# A nanobody against the loops and strands of a fosmidomycin resistance protein

A tryptophan carried on a loop is the most distinctive residue of this site on the fosmidomycin resistance protein from Bacillales. The binder was a nanobody (VHH), and each variant was compared with the parent, meaning the best design up to that point. All structures and binding effects described here were computed, and none was measured.

Target sequence: MIKNLYETHLQVKDLKTSISFFEKLGLERALVISERKMAFFYIGKGRQLLGIREVPTGVEVSKRHFAFGVDLSDLMKAMEWLTERGIQPLNSVGKEAVEPVVHTWMPAAAVYFNDPDGNELEFICLLEDEPQDIGYVPYLSEWNELNNSNK

Starting nanobody: EVQLLESGGGEVQPGGSLRLSCAASGFTFGDYSMSWYRQAPGKQREWVSTINSKGITRYAESVKGRFTISRDNAKNTLYLQMSSLRAEDTAVYYCARMIPGPPSTSNSDDLYVWGQGTLVTVKP

The two are predicted to dock like this:
């Protein structure tokens, strides 16, 4: 029955600011509904939708988390790519954001950052290696040494 | 029940040394990687060091060369030998064991079973 995730939403404090932010990430604007304080962006070639909605005045944003799938070669450049756009990669799993971290059970490499309202965003790439339970979250370089994977 | 109990914290002068211990129970200690984390006031928990079940060690750059992680599997005890202590090492130090399997998250609080912590204060 279910094929994929087609649509999901984030709450934002200021619609105009967040539209600018997501367009800076390279998302294509699909629709803006100013009367409802909503906007939608296409994600990837499947034309799935990310929606954003401005919360009412005086209401705090309920923070969400999303991960965007990216190619490994792009993920390896993502920290510089984000910094060039004025977006600071977040420390994650207690480690400094000097390179992607690997969730070894998937396995997947990840980089984390925030939108303007503290919604935690992520670039993620599934890795071709076998899943492992090593009991910690390594940097990608350590993961590659453990698996003799240079690709 | 998995339990981790840290000890050995205290006050020390800059340049001094301390040895932290973590007594583990409720699981087969030798089968798990073990980690130390620390949390300074107003900051998020920060990874310090990890030792895997085979004794291979890793360190955060900020402590490399000054801290040594070790384990005694016969005593179910994890250690952190701290030397050349600095004011920025002042923190509550936590012993941690990863929870097997999912989830994936950026938040270390959700990834580990934690001890109660032991306070290390490096006097100015």
């Amino acid at each position: 029955m279910i094929k994929n995730l087609y649509e999901t939403h984030l709450q934002v404090k200021d619609l105009k600011t967040s539209i600018s932010f997501f367009e800076k990430l390279g998302l294509e604007r699909a629709l803006v509904i100013s009367e409802r304080k909503m906007a939608f962006f296409y994600i990837g070639k499947g034309r799935q939708l990310l929606g954003i909605r401005e919360v009412p005045t005086g209401v705090e944003v309920s923070k969400r988390h999303f991960a965007f799938g990216v190619d490994l070669s792009d993920l390896m450049k993502a920290m510089e790519w984000l910094t060039e756009r004025g977006i600071q990669p977040l420390n994650s799993v207690g480690k400094e954001a000097v390179e992607p971290v690997v969730h070894t059970w998937m396995p997947a490499a990840a980089v984390y950052f925030n939108d303007p309202d503290g919604n935690e965003l992520e670039f993620i790439c599934l890795l071709e290696d076998e899943p492992q339970d090593i009991g910690y979250v390594p940097y990608l370089s350590e993961w590659n040494e453990l698996n003799n994977s240079n690709k | 029940e998995v339990q981790l109990l840290e000890s050995g914290g205290g006050e020390v002068q800059p340049g001094g040394s301390l040895r932290l211990s973590c007594a583990a129970s409720g699981f087969t200690f030798g089968d798990y990687s073990m980690s130390w984390y620390r949390q300074a006031p107003g900051k998020q928990r920060e990874w310090v060091s990890t030792i895997n079940s085979k004794g291979i060690t890793r360190y955060a750059e900020s402590v490399k060369g000054r801290f040594t992680i070790s384990r005694d599997n016969a005593k179910n005890t994890l250690y952190l030998q701290m030397s050349s202590l600095r004011a920025e090492d002042t923190a509550v130090y936590y012993c941690a064991r990863m929870i097997p399997g999912p989830p994936s998250t950026s938040n270390s609080d959700d990834l580990y079973v934690w001890g109660q912590g032991t306070l290390v204060t490096v006097k100015p």

Numbering is sequential along each chain and follows no antibody scheme.

In the starting model, framework residues Y37 and W47 hydrogen-bonded to the backbone of target V93 and G94, respectively. Binder S33, T50 and M98 covered the target's I134–Y136 loop. In CDR3, P102 rested on the tryptophan, target W105, and S106 reached target strand residues Y112 and E120.

## CDR3 and its neighbours at the loops and strands

The S33A/P103Y/S106A variant was assessed first, and its predicted binding was stronger than that of the starting design. In CDR1, A33 stayed against target G135 but lost the serine's hydrogen bond to the I134 backbone. Binder A106 likewise lost a bond to target E120, while keeping its contacts with S92 and Y112 and its backbone bond to V93.

Binder P103 had made no lasting contact, whereas the Y103 backbone hydrogen-bonded to target W105. Replacing proline relaxes the backbone and restores an amide hydrogen, which may have outweighed the two lost bonds, although no change was isolated. All three were carried forward.

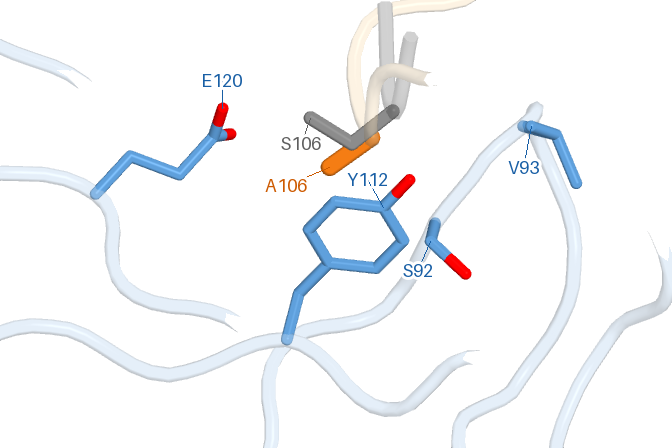
S106A near target S92, V93, Y112 and E120, with the old side chain in gray, the new one in orange and target residues in blue. Only one of the repeated predictions is pictured each time, with dashes for its possible hydrogen bonds; the text follows the consensus of the predictions, so the two can differ.

For the binder carrying G101M/P102F/A106W, predicted association was strongly disfavored relative to the parent. Binder G101 had grazed target W105, P102 had lain against it, and A106 had fitted beside target S92 and Y112. The variant could not be placed reliably, so its contacts are unknown. Three much larger side chains may have crowded a closely fitting loop.

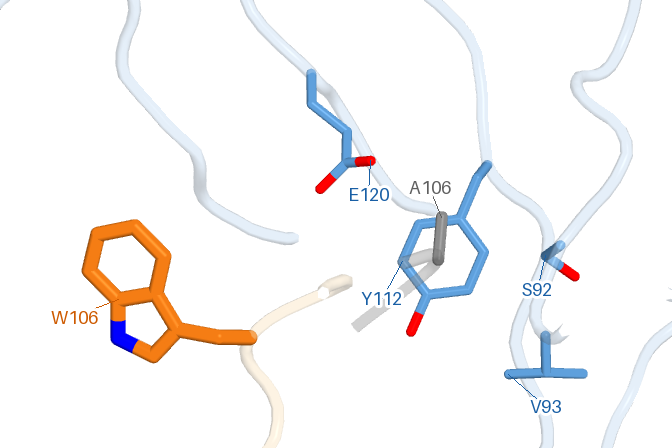
A106W overlaid on the parent's pose, with target S92, V93, Y112 and E120.

Modelled engagement of the target by the R58D/P102F/A106R variant waned sharply, and no dependable complex emerged. The changes reversed the charge of CDR2 residue R58, which had leaned on target Y136, and replaced the proline on target W105. Arginine at binder 106 could in principle pair with target E120, but it may have been too long for the alanine's space.

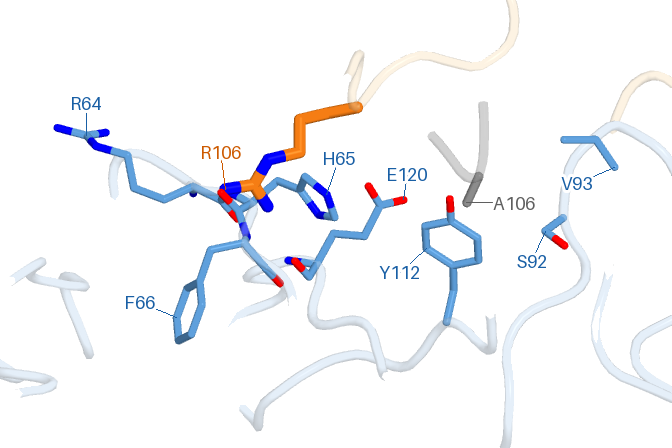
A106R overlaid on the parent's pose, with target H65, S92, V93, Y112 and E120.

For Y103W/A106G/Y112L, the predicted call was far worse, with no settled binding mode. Glycine removed the methyl group that had met target S92 and Y112, and probably loosened the backbone bonded to V93. Tryptophan enlarged the residue bonded to target W105, and leucine replaced the binder's own Y112, which had skimmed target G135–V137. Any of these could have contributed.

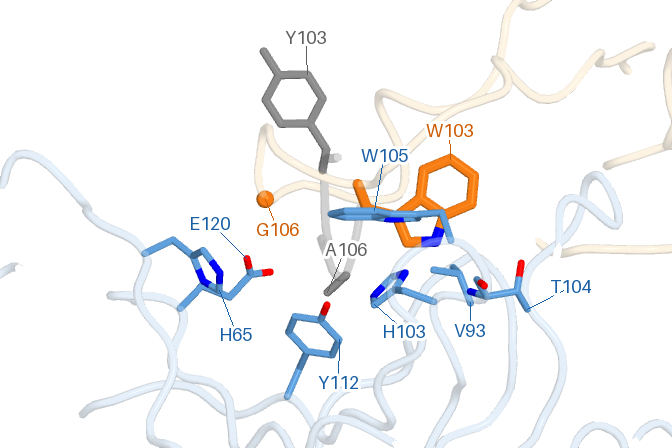
A106G and Y103W overlaid on the parent's pose, with target V93, H103, W105 and Y112.

In predicted binding, the Y103L/S104T/T105N variant greatly underperformed the parent. Binder Y103 had bonded to target W105, S104 had rested on target H103, and T105 had only brushed the site. Changing three consecutive residues, and moving a branched threonine along by one, may have altered the turn, but the modelled complex was too uncertain to show this.

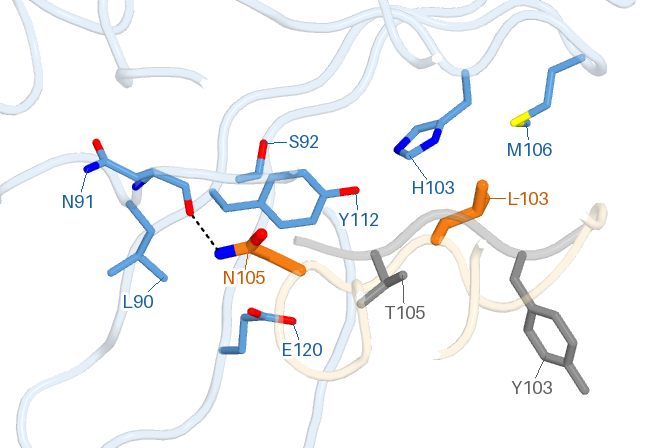
Y103L and T105N with target N91, S92, H103, M106, Y112 and E120.

When the Y103P/A106L variant was assessed, its computed binding was much weaker than the parent's, and its position on the target was unresolved. Proline returned to binder 103, where it had originally lacked the bond to target W105. Leucine added bulk beside target S92 and Y112, possibly pushing the CDR3 backbone away from V93.

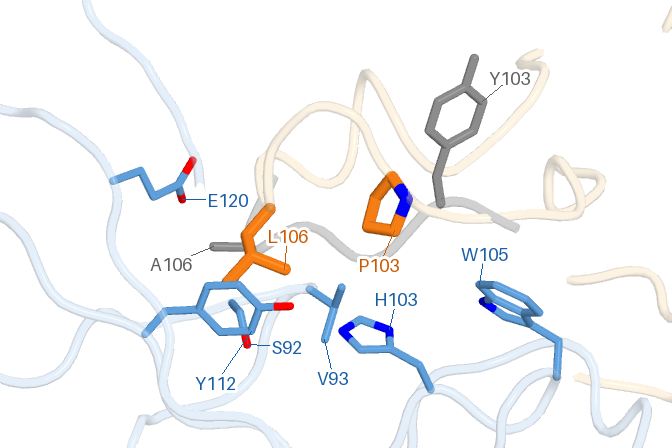
A106L and Y103P with target S92, V93, H103, W105, Y112 and E120.

With Y103K/T105W, association was predicted to be heavily disfavored, and no trustworthy arrangement was found. A flexible, charged lysine replaced the aromatic residue bonded to target W105. Binder T105 had only lightly touched target V93, H103, Y112 and E120, but light contact need not mean that there is room for an indole ring.

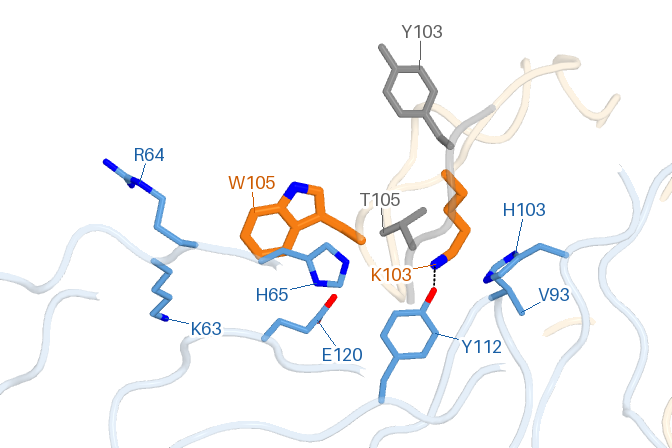
Y103K and T105W with target H65, V93, H103, Y112 and E120.

Predicted engagement by the M98S/P102L variant fell steeply, leaving no interpretable contacts. Binder M98 had lain across target G135 and Y136, a surface that suits a long, pliable nonpolar chain and that a short serine would cover poorly. Leucine kept nonpolar character opposite target W105 but gave up the rigidity of proline. The two effects could not be separated.

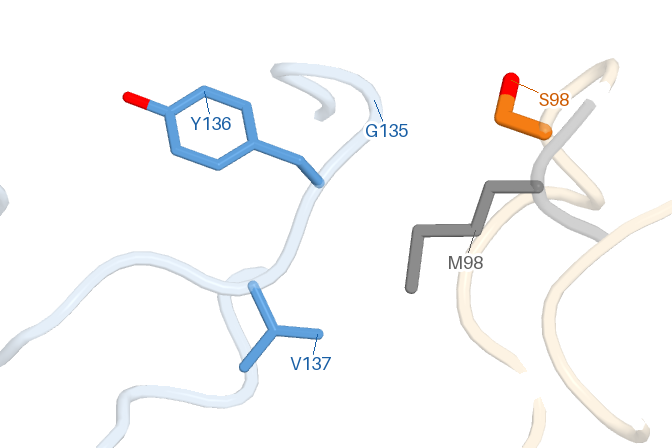
M98S with target G135, Y136 and V137.

The computed verdict on R58N/A106V was far worse, and the binder's placement was uncertain. Asparagine shortened the side chain that had reached target Y136. Valine is only modestly larger than alanine, but it branches next to the backbone, which may have hindered the bond between binder 106 and target V93.

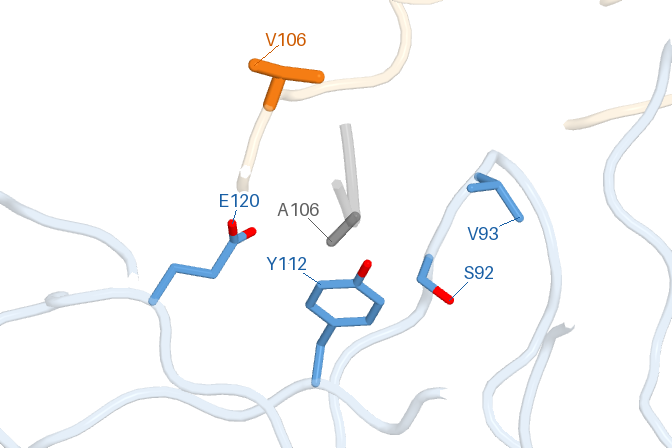
A106V overlaid on the parent's pose, with target S92, V93, Y112 and E120.

The G101W/P102Q variant's predicted binding underperformed the parent's. Neither new residue held a lasting contact with the target, so both the glancing touch of G101 and the firmer contact of P102 with target W105 disappeared. A proline ring sits well against an aromatic face. Flexible, polar glutamine was probably a poor substitute, and the added tryptophan did not take over the role.

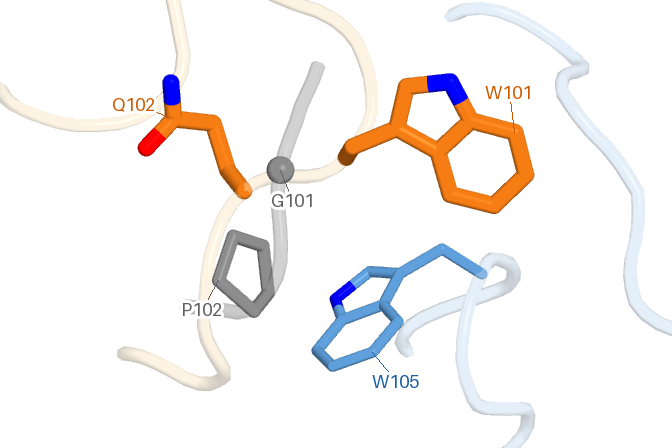
P102Q and G101W with target W105.

## CDR2 beside the target's tyrosine loop and helix

The T50E/N52D variant was assessed next, and its predicted binding was stronger than the parent's. Binder E50 kept the contact with target Y136 and added a salt bridge to K95, although it also lay near the like-charged E142. Binder D52 grazed target Y136, where N52 had made no consistent contact. Nearby, binder R58 gained a hydrogen bond to target Y136 and contact with E142. The benefit could have come from the salt bridge, the new arginine contacts or both. Both changes entered the parent.

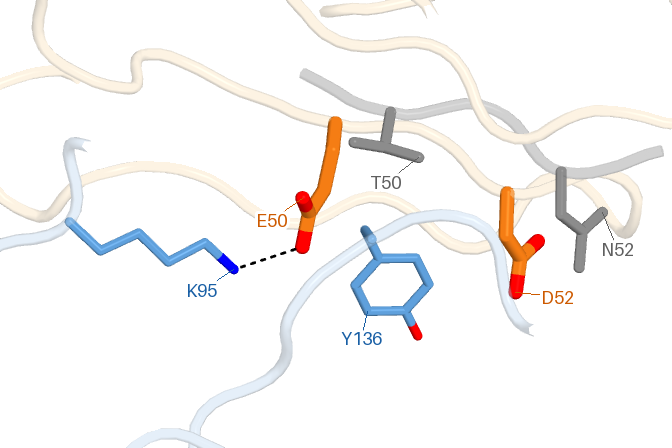
T50E and N52D with target K95 and Y136.

## CDR2 and CDR3 across the site

For the binder carrying D52N/Y103P/A106R, modelled association was strongly disfavored, and no credible pose remained. In the new parent, binder Y103 nestled against target H103, W105 and V137, hydrogen-bonded to the T104 backbone, and bonded to W105 through its own backbone. Proline could hardly reproduce that network. Arginine again put bulk at binder 106, while D52N removed a charge near target Y136.

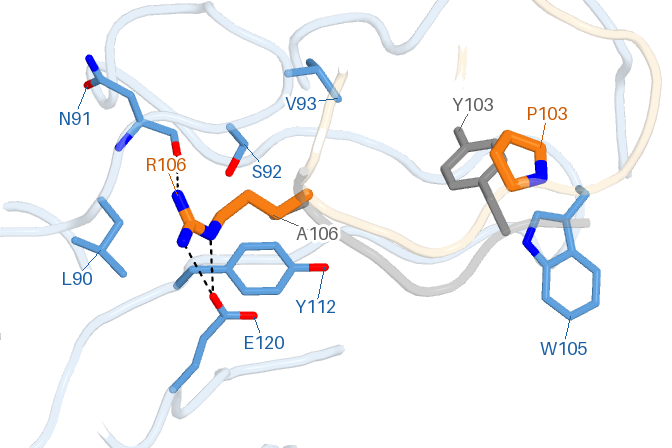
A106R and Y103P with target S92, V93, W105, Y112 and E120.

Engagement by the P102A/Y112R variant was predicted to weaken greatly. Alanine removed the ring that had met target W105, and arginine brought a charge to binder 112, at the edge of the uncharged target stretch G135–V137. Either could have been costly, but there was no reliable structure to distinguish them.

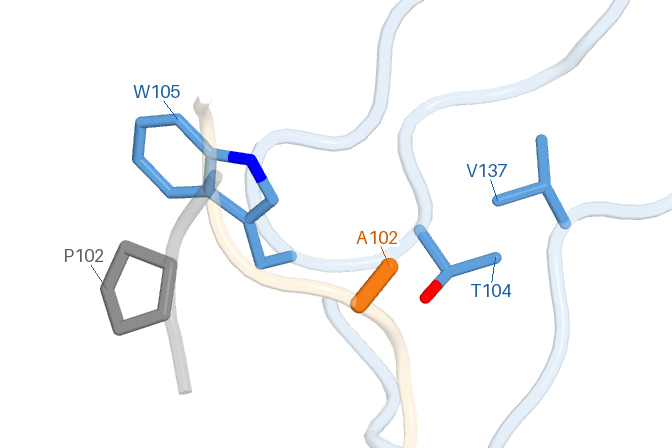
P102A overlaid on the parent's pose, with target T104, W105 and V137.

For E50I/Y103L/A106K, the prediction was far worse, and the complex was poorly defined. Isoleucine could not keep the salt bridge to target K95. Leucine lacked the ring and hydroxyl that tyrosine had presented to target H103, T104 and W105, and lysine put a long chain where alanine had fitted against target Y112.

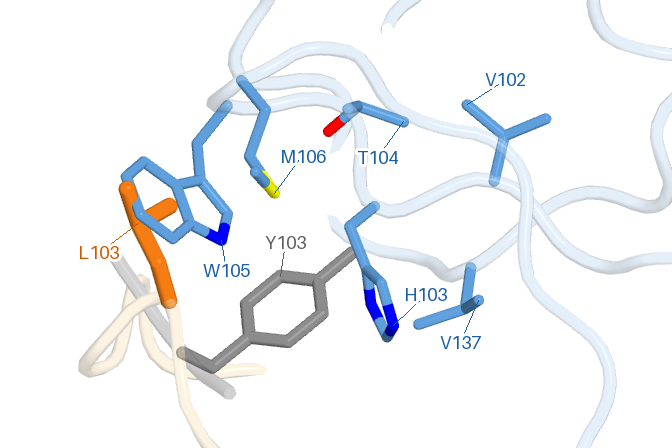
Y103L overlaid on the parent's pose, with target H103, T104, W105 and V137.

The E50T/Y103P variant's computed binding fell short of the parent's. Binder T50 still touched target Y136 but lacked the salt bridge, and R58 lost its contact with target E142. Binder P103 retained only the contact with target H103, giving up those with T104, W105 and V137. A new backbone bond from binder A106 to target E120 apparently did not compensate.

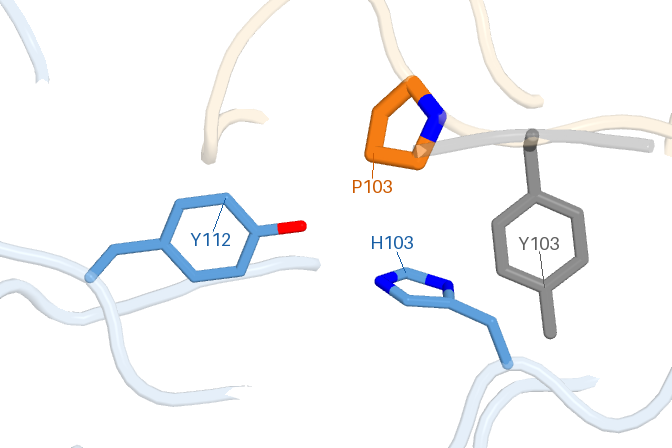
Y103P with target H103 and Y112, the earlier binder overlaid on the variant's pose.

When the E50T/A106S variant was assessed, its predicted binding was stronger than the parent's. The salt bridge to target K95 was again lost, but CDR3 settled differently. Binder S106 hydrogen-bonded to target E120 and met H65, replacing the alanine's contacts with V93 and Y112. Binder T105 gained contact with target H103, a backbone bond to Y112 and a hydrogen bond to E122, while binder S108 left target V93.

Small hydroxyl side chains are good partners for carboxylates, which may explain the gain. The contrast with E50T/Y103P suggests that the accompanying CDR3 change mattered, although E50T was never tested alone. Both changes restored starting residues, and both were carried forward.

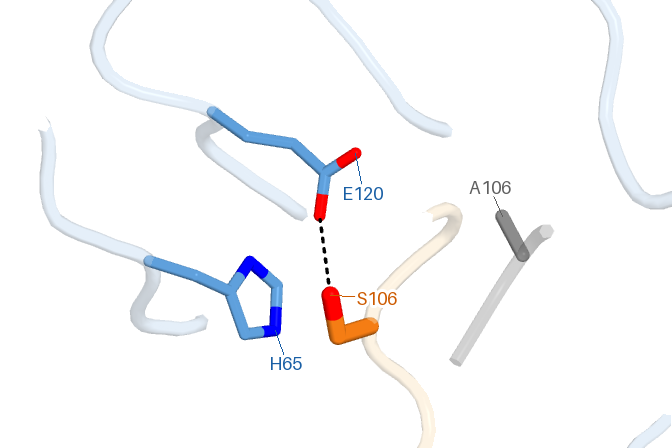
A106S with target H65 and E120, the earlier binder overlaid on the variant's pose.

With R58T/S106I, predicted association was heavily disfavored, and no clear docking arrangement survived. In this parent, binder R58 lay against target E142 and formed a salt bridge with E145, which a short, neutral threonine could not replace. Isoleucine removed the hydroxyl bonded to target E120 and introduced nonpolar bulk near H65. Polar anchors in two separate regions were probably lost together.

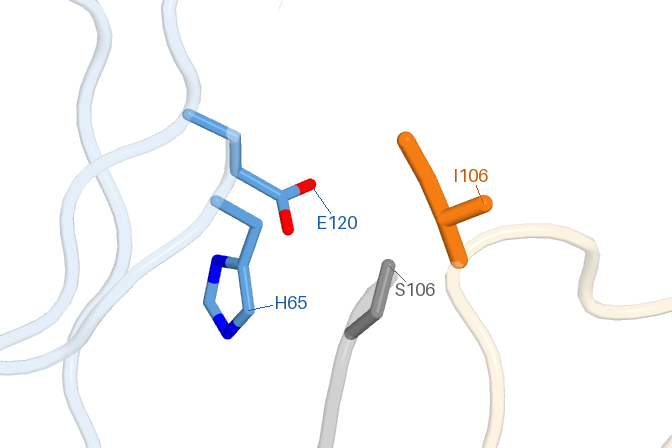
S106I overlaid on the parent's pose, with target H65 and E120.

Modelled engagement by the T50S/G101D/Y112R variant dropped sharply, and its contacts could not be established. Serine trimmed a methyl group from the residue touching target Y136. Aspartate replaced a flexible glycine close to target D133, inviting charge repulsion, and arginine again faced the uncharged surface around target V93 and G135–V137. Their individual costs remain unknown.

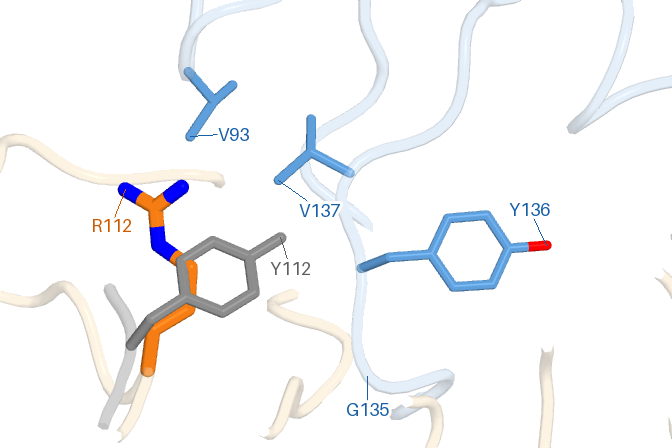
Binder Y112R overlaid on the parent's pose, with target V93, G135, Y136 and V137.

## The interface as a whole

The best design overall was the E50T/A106S variant, whose predicted binding was far better than that of the starting nanobody. After the reversions, it differed from the start only by S33A/N52D/P103Y.

Final nanobody: EVQLLESGGGEVQPGGSLRLSCAASGFTFGDYAMSWYRQAPGKQREWVSTIDSKGITRYAESVKGRFTISRDNAKNTLYLQMSSLRAEDTAVYYCARMIPGPYSTSNSDDLYVWGQGTLVTVKP

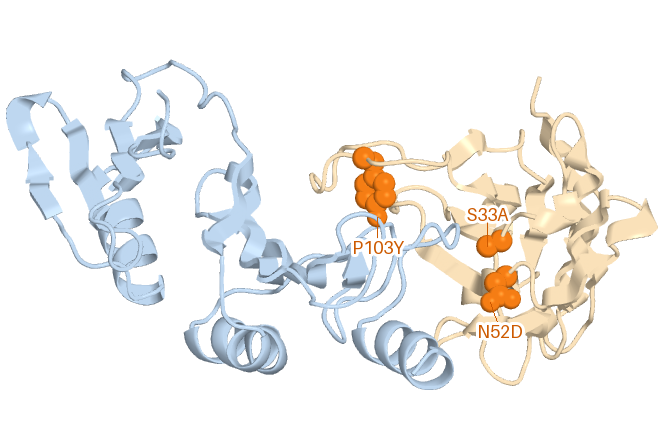
The final complex, with the target in pale blue, the binder in pale orange and side chains that differ from the start as orange spheres.

The predictions favored a CDR3 that presents proline at 102 and tyrosine at 103 to target W105, with the tyrosine also engaging target H103. Small polar residues suited the strands: binder T105 bonded to target E122, S106 to target E120, and N107 to target E120 and the N91 backbone. Around this loop, binder Y37, W47 and L111 held target V93–K95, while binder A33, T50 and M98 supplied nonpolar surface to target G135 and Y136. A long, positive side chain at binder 58 suited the acidic helix bearing target E142 and E145.

The predictions disfavored every variant that placed anything but serine or alanine at binder 106, as well as those replacing binder R58, G101, P102, Y103 or Y112. Because changes always came in groups, these patterns do not prove a requirement at any one position. Together they argue for keeping the shape and hydrogen bonds of CDR3, and against adding bulk or charge where it lies close to the target.